The binder covered a surface of helices and loops where lysine and arginine side chains lay among glycines, cysteines and a few hydrophobic residues. This surface belonged to a C_GCAxxG_C_C family protein from Bacillota, possibly one domain of a longer chain.

Target sequence: MNALCPDLGTRAYFYETEWIKMSIQEEAVRLHSDGCNCAQCVLCACSKYTGLEKEISLAIACGFGGGVRCGEICGAISGAVMAIGAAAKQNMNGGGMANVASLTKKTTGAFREKFASVRCLDLKRAGVPCDELIAFGAETAEKLIKEERGE

Starting design, a 72-residue minibinder: GYGHEGEKDFERVKIIMKDDPDEIAVELLREFLERLPPELIRAAREYAEELAEKHPRYRRYLEIIDERLRRA

A model of the two together, with the target as the first chain:
């Protein structure tokens, strides 16, 4: 069922009479199983919105694992915020997405609502699986980017 | 069995070790390992070996668990 579709250049399912792409959250979780940290997973999964090469995404997100290495902001949140920022900057000529700060607040708010904390230390101690955080981070970033673009 | 608390701690240890072995993951791993019975510490080591086969960075967890086992 789950296979790489040559026409899409991404992983896809065959369902009924057509190929269906993996969701962004499924792709982010797959990247985690391949060894990416939470921030790398979310940022890399959002590549179609950011336009960043995978190597660049991996490099800039690397330091955000482990709550920026100090148990603070969850890496899935950091990855989502970086993805939103990168997507917004594609309109740098003054026509960019209007309010990255507001989208960031929506992102952290969504995590607080769903998981009760935004801190890596709190979430790990509570036993929240990182795959759940990663999936939610990728889904949230995609939703907010698409809403801002009118898609 | 190992009791309800031991099984919960073991599941948390496995969740922690699936992440990159940063300072926070290592700190929490040490904390939970102090509470685990020896049999579950050895099971955690087996799991860490599986992770290390996927990527060498997870060998850090093996080091931490071996430190704990030497004190047991």
């Amino acid at each position: 069922m789950n296979a790489l579709c040559p026409d899409l250049g991404t992983r896809a399912y065959f369902y009924e009479t057509e190929w269906i792409k993996m969701s962004i959250q499924e792709e982010a979780v797959r990247l985690h199983s391949d060894g990416c940290n939470c921030a790398q997973c979310v940022l890399c999964a959002c590549s179609k919105y950011t336009g960043l090469e995978k190597e660049i995404s991996l490099a800039i997100a690397c330091g955000f694992g482990g709550g920026v290495r100090c148990g603070e902001i969850c890496g899935a949140i950091s990855g989502a915020v970086m993805a939103i920022g990168a997507a917004a900057k594609q309109n740098m000529n003054g026509g960019g997405m209007a309010n990255v700060a507001s989208l960031t607040k929506k992102t952290t708010g969504a995590f607080r609502e769903k998981f009760a904390s935004v801190r890596c230390l709190d979430l790990k101690r509570a036993g929240v699986p990182c795959d759940e955080l990663i999936a939610f981070g990728a889904e949230t970033a995609e939703k907010l980017i698409k809403e801002e673009r009118g898609e | 069995g190992y009791g309800h608390e031991g099984e919960k701690d073991f599941e948390r240890v496995k969740i922690i070790m699936k992440d990159d072995p940063d300072e926070i993951a290592v700190e929490l791993l040490r904390e939970f390992l102090e509470r685990l019975p020896p049999e579950l510490i050895r099971a955690a080591r087996e799991y860490a070996e599986e992770l290390a086969e996927k990527h060498p960075r997870y060998r850090r967890y093996l080091e931490i668990i071996d430190e704990r086992l030497r004190r047991a």

Nothing here was made or tested; all structures and binding effects were predicted.

Initially, the binder's first helix set Ile15 against target Gly127 and Asp19 against target Lys124 and Cys130. Its second helix placed Ile24, Leu28 and Glu31 along a strip running from target Cys70 past Leu121 to Arg125. Each trial applied swaps to the best design so far, and only improvements were carried forward.

## Trial 1: D19N/L28Q/R57P

Binder Asp19 formed a salt bridge with target Lys124, Leu28 rested on target Leu121, Lys124 and Arg125, and Arg57, in the fourth helix, grazed target Gly35. After D19N/L28Q/R57P, the binder showed a predicted loss in affinity relative to the start. No reliable pose emerged. Removing a charge, making a packing residue polar and putting proline in a helix could each have contributed.

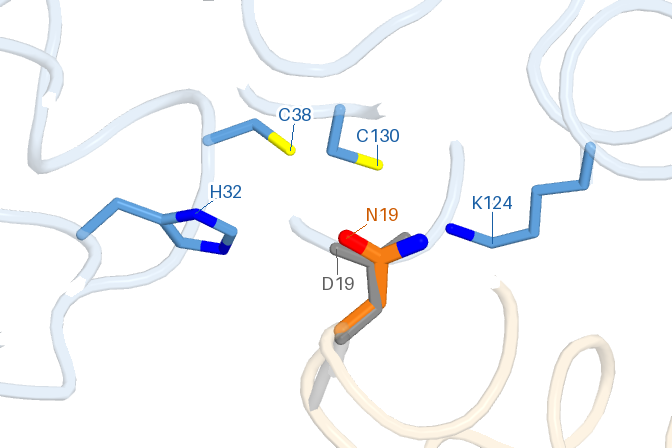
D19N near target His32, Lys124 and Cys130, with the old side chain gray, the new one orange and target residues blue. Dashes in these pictures mark polar contacts in a single prediction; the text follows the consensus of the predictions, so the two can differ.

## Trial 2: G6E/D20G

Neither binder Gly6, in the first helix, nor Asp20, in the following loop, touched the target consistently. Given G6E/D20G, the binder was expected to bind better, and both swaps were kept. The new residues made no steady contact either. Binder Ile16 gained packing on target Lys124, while Asp19 lost its salt bridge and Ile24 lost target Leu121. These contacts did not explain the gain; glutamate may have steadied the helix, or glycine eased the turn.

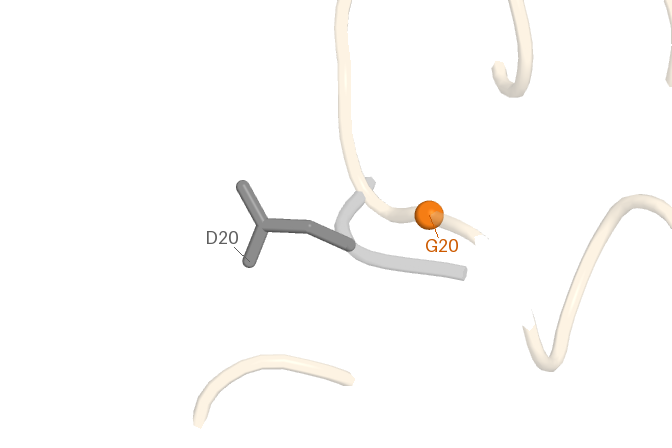
D20G, with no target residue close enough to draw.

## Trial 3: E23D/I24V/E31W

In the binder's second helix, Glu23 and Glu31 formed salt bridges with target Arg69 and Arg125, respectively, and Ile24 contacted target Gly66, Cys70, Gly71 and Lys124. The set E23D/I24V/E31W was predicted to underperform the best design so far. Asp23 kept the bridge but stopped packing on Arg69, Val24 traded Cys70 and Gly71 for Leu121, and Trp31 found no steady partner. A new bridge from binder Asp22 to target Lys124 apparently did not compensate.

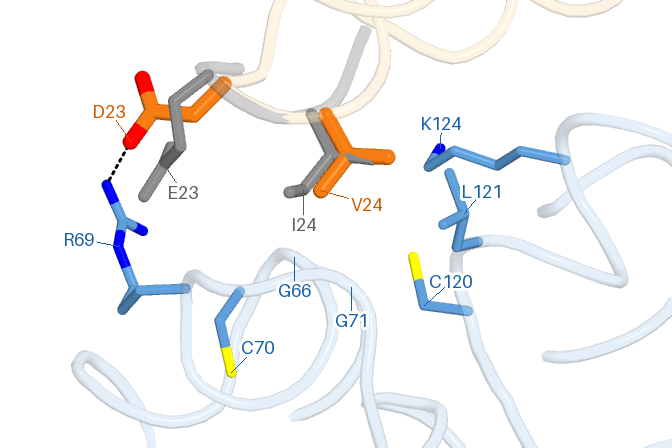
I24V and E23D beside target Arg69, Cys70, Gly71 and Leu121.

## Trial 4: I24L

Binder Ile24 sat between target Lys124 and the loop bearing Gly66, Cys70 and Gly71. After I24L, computed affinity fell far below that of the best design so far, and the binder could not be placed reliably. Leucine matches isoleucine in size and hydrophobicity but branches farther from the backbone, so the site probably demanded a particular shape.

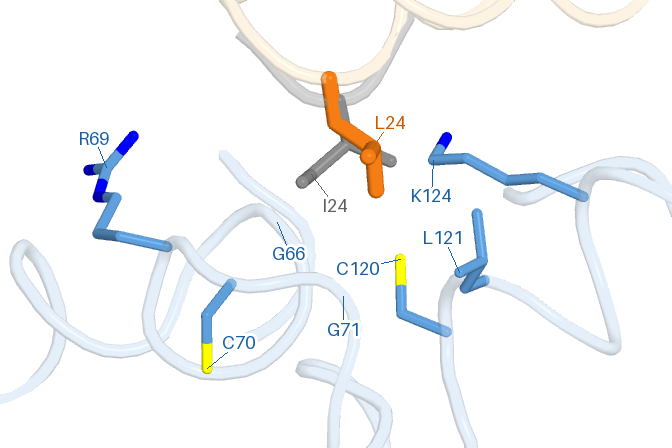
I24L among target Gly66, Cys70, Gly71 and Lys124.

## Trial 5: D22E/L28Y

Binder Asp22, in a loop, brushed target Gly66 and Lys124, while Leu28 lay on target Leu121, Lys124 and Arg125. With D22E/L28Y, the binder was predicted to bind far worse. Its position became uncertain. The aromatic ring may have been too bulky against the target helix, although the longer acid could have shared the blame.

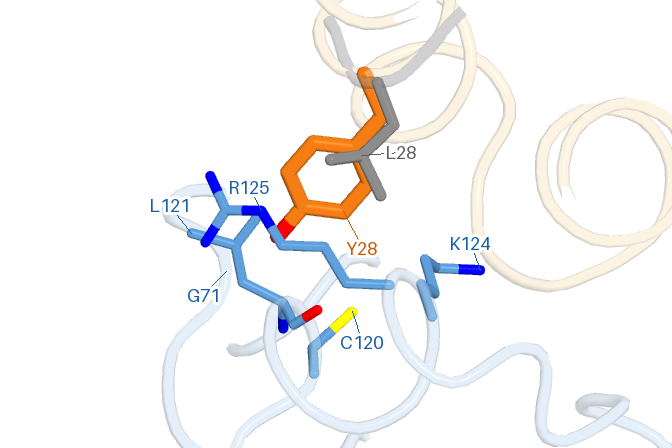
L28Y near target Leu121, Lys124 and Arg125.

## Trial 6: D19M/E23Y

Binder Asp19 contacted target Pro129 and hydrogen-bonded to the backbone of Cys130, and Glu23 paired with target Arg69. Against the best design so far, D19M/E23Y fell far short in predicted binding. No dependable complex was obtained. Both carboxylates had given way to uncharged, largely nonpolar groups, probably sacrificing the hydrogen bond and the salt bridge together.

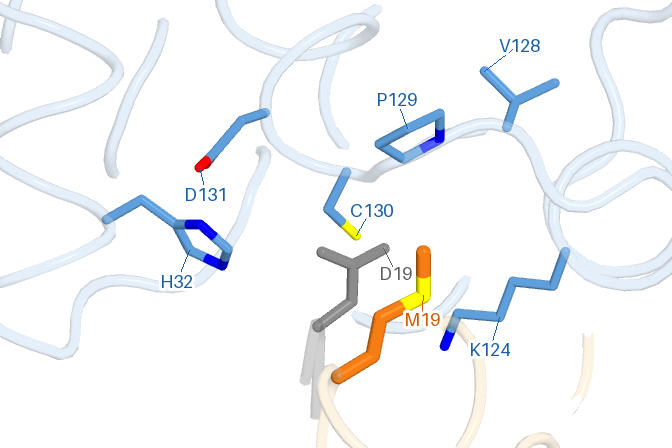
D19M near target His32, Pro129 and Cys130.

## Trial 7: L28V

Binder Leu28 lay across target Leu121, Lys124 and Arg125. After L28V, the binder showed a predicted gain in affinity, and the swap was carried forward. Val28 retained Lys124 and Arg125 but released Leu121, which binder Ile24 now reached; binder Ile16 lost its contact with Lys124. A smaller hydrophobic group plausibly let the second helix settle more closely, consistent with the poorer predictions for sets containing polar glutamine or bulky tyrosine here.

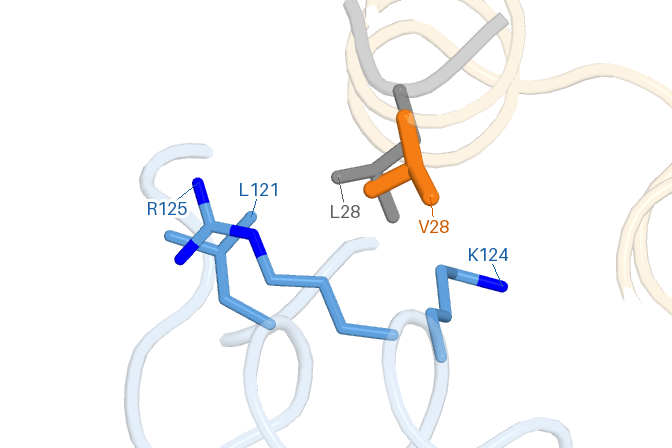
L28V beside target Leu121, Lys124 and Arg125.

## Trial 8: Y2P

Binder Tyr2, in the N-terminal loop, had no lasting contact with the target. Given Y2P, the binder was expected to bind about as well as before, and tyrosine stayed. Pro2 also remained off the interface, which probably explained the indifference.

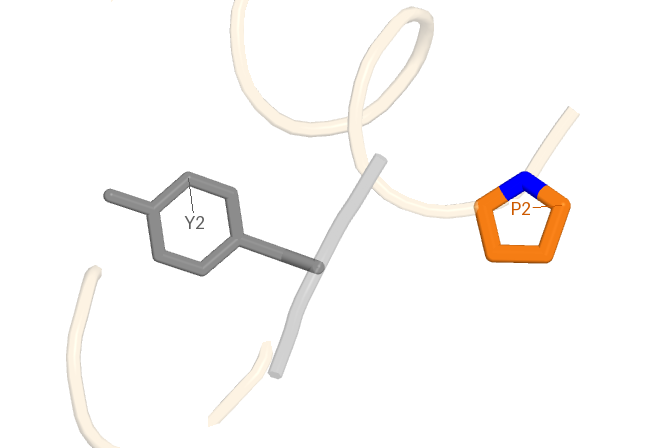
Y2P, with no target residue within drawing range.

## Trial 9: I24Q/A25L/F32L

Binder Ile24 now touched target Gly66, Cys70, Gly71, Cys120, Leu121 and Lys124. Farther along its helix, Ala25 skimmed target Lys124 and Phe32 leaned on target Arg125. The set I24Q/A25L/F32L was predicted to underperform the best design so far by a wide margin.

The binder shifted. Gln24 kept only Cys70, Leu25 took up Leu121 and Lys124, and Leu32 lost steady contact. Binder Asp19 left target Pro129 and Cys130, while Arg12, Ile16 and Lys18 found new contacts. A polar group at 24 and added bulk at 25 may have unseated the helix.

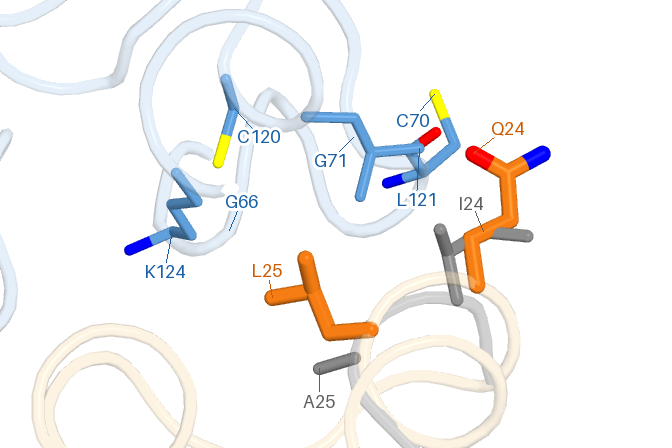
I24Q and A25L near target Cys70, Leu121 and Lys124.

## Trial 10: I15A/D22W/F32K

Binder Ile15 covered target Gly127 and Pro129, Asp22 lay at the edge of target Lys124, and Phe32 met target Arg125. After I15A/D22W/F32K, the binder showed a large predicted loss in affinity. Ala15 no longer reached Pro129, Trp22 made no steady contact, and Lys32 packed on Arg125 and hydrogen-bonded to its backbone. Despite new contacts from binder Ile16, Asp19 and Pro21, the lost packing and the more positive charge facing a basic surface may have been costly.

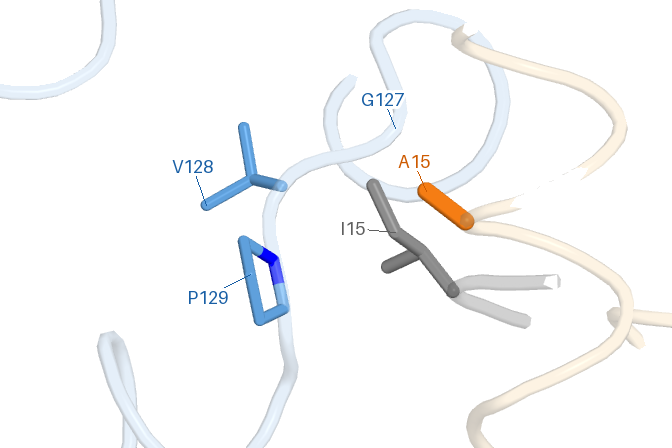
I15A beside target Gly127, Val128 and Pro129.

## Trial 11: I24Y/E31K

Binder Ile24 occupied the site between target Cys70 and Leu121, and Glu31 bridged to target Arg125. With I24Y/E31K, the binder was expected to bind far worse. The prediction settled on no clear pose. Tyrosine probably overfilled a site that had not accommodated leucine, and lysine would have replaced attraction to Arg125 with repulsion.

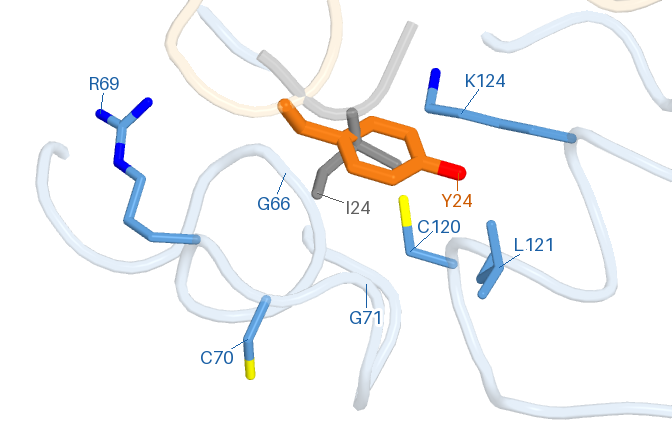
I24Y among target Cys70, Gly71, Leu121 and Lys124.

## Trial 12: R57K

From the fourth helix, binder Arg57 hydrogen-bonded to the backbone of target Ser33. In predicted binding, R57K roughly matched the best design so far and was not adopted. Lys57 made no steady contact, suggesting that this peripheral bond contributed little.

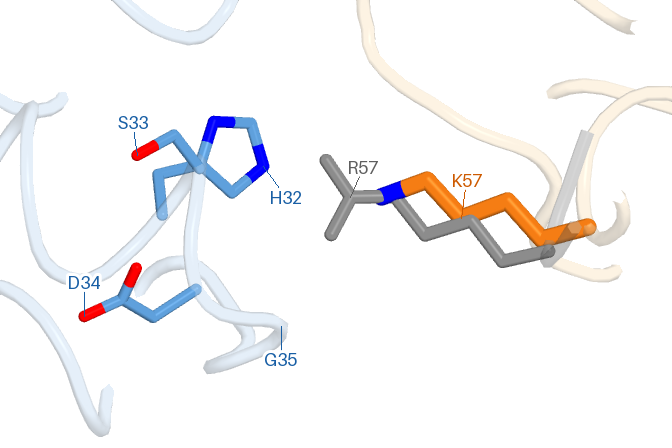
R57K near target His32, Ser33 and Gly35.

## Trial 13: E23R

Binder Glu23 formed a salt bridge with target Arg69. After E23R, computed affinity was lower than that of the best design so far. Arg23 hydrogen-bonded to the backbone of Arg69, but the bridge was gone and like charges were now neighbors. This isolated swap suggested that the position favored an acid.

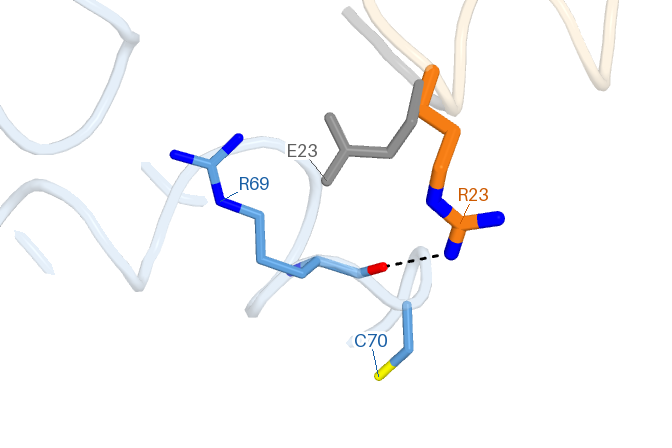
E23R beside target Arg69 and Cys70.

## Trial 14: R12E/D19V/D22Q

In the first helix, binder Arg12 rested on target Ala126 and Gly127, while Asp19 contacted target Pro129 and hydrogen-bonded with His32 and Cys130. Binder Asp22 grazed target Lys124. Given R12E/D19V/D22Q, the binder was predicted to bind far worse. No trustworthy pose resulted. Valine's side chain cannot hydrogen-bond, making position 19 a plausible cause, though its effect was not separated from the others.

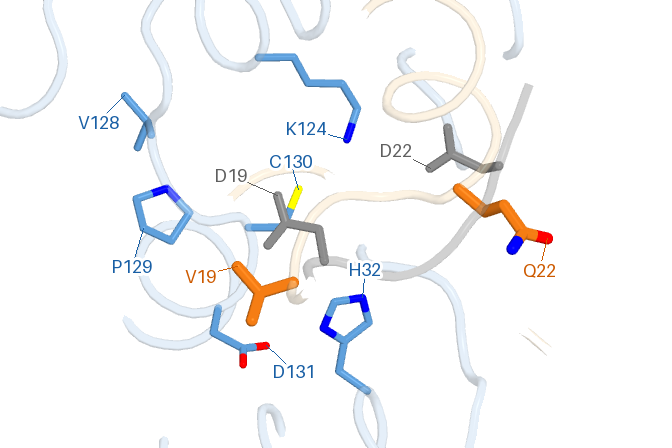
D19V and D22Q near target His32, Lys124 and Cys130.

## Trial 15: I15Q/I16V/D66E

Binder Ile15 lay on target Gly127 and Pro129, Ile16 only skimmed target Lys124, and Asp66, in the fourth helix, had no steady partner. The set I15Q/I16V/D66E was predicted to outperform the best design so far and was retained. Gln15 kept Pro129 but not Gly127, Val16 packed on Lys124, and Glu66 stayed off the interface. Binder Glu23 regained packing on target Arg69. The first helix may have fitted more snugly, but no single swap could be credited.

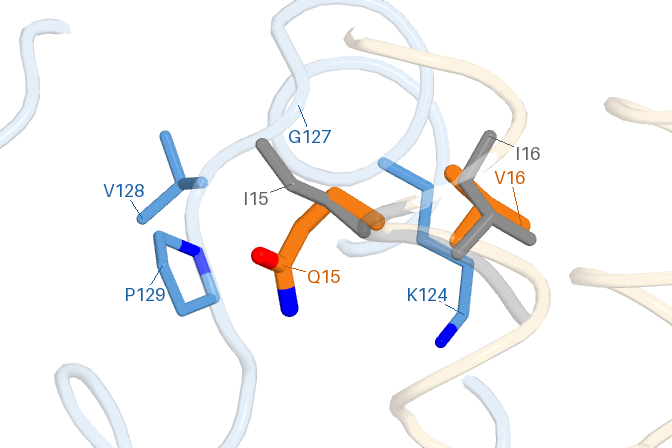
I15Q and I16V beside target Lys124, Gly127 and Pro129.

## Trial 16: R12M/D22L/R57Q

Binder Arg12 contacted target Ala126 and Gly127, Asp22 now formed a salt bridge with target Lys124, and Arg57 brushed target His32 and Gly35. After R12M/D22L/R57Q, the binder showed a large predicted loss in affinity. Its placement was unresolved. Leucine could not sustain the bridge, a plausible cause, although the two lost arginines may also have mattered.

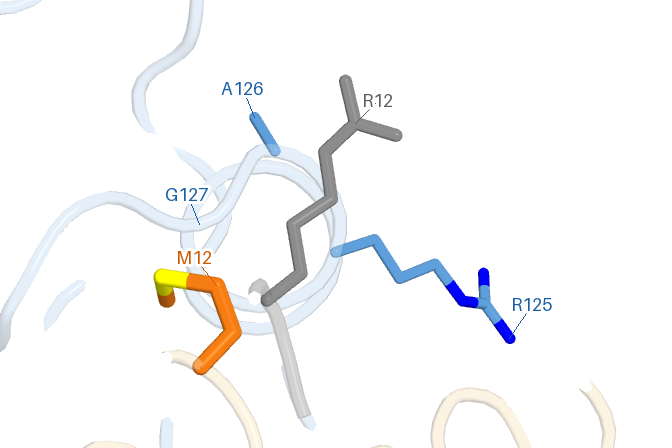
R12M near target Arg125, Ala126 and Gly127.

## The final design and the target's preferences

The best design came from trial 15 and carried G6E/I15Q/I16V/D20G/L28V/D66E. It was predicted to bind far better than the start, with a confidently modelled interface.

Final sequence: GYGHEEEKDFERVKQVMKDGPDEIAVEVLREFLERLPPELIRAAREYAEELAEKHPRYRRYLEIIEERLRRA

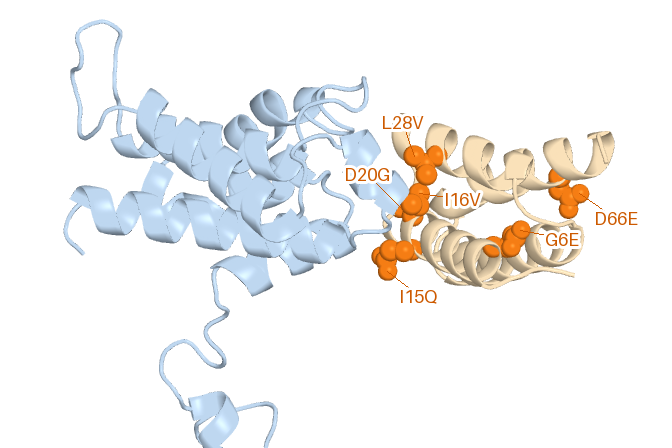
The final complex, with the target pale blue, the binder pale orange and side chains that differ from the start as orange spheres.

The predictions favored isoleucine at binder position 24, between the target's Cys70 loop and Leu121, and a small hydrophobic valine at 28, against target Lys124 and Arg125. Around this core they favored acids: binder Glu23 for target Arg69, Asp22 for Lys124, Glu31 for Arg125, and Asp19 for the backbone of Cys130. Of these acids, only Glu23 was varied alone. Along the first helix, the preferred design set Arg12 on target Ala126 and Gly127, Val16 on Lys124, and at 15 a side chain long enough to reach Pro129.

The predictions disfavored reshaping position 24, even to leucine, and placing a positive charge opposite target Arg69. On the weaker evidence of combined swaps, they also argued against bulky or polar groups at 28 and against removing the other interface acids.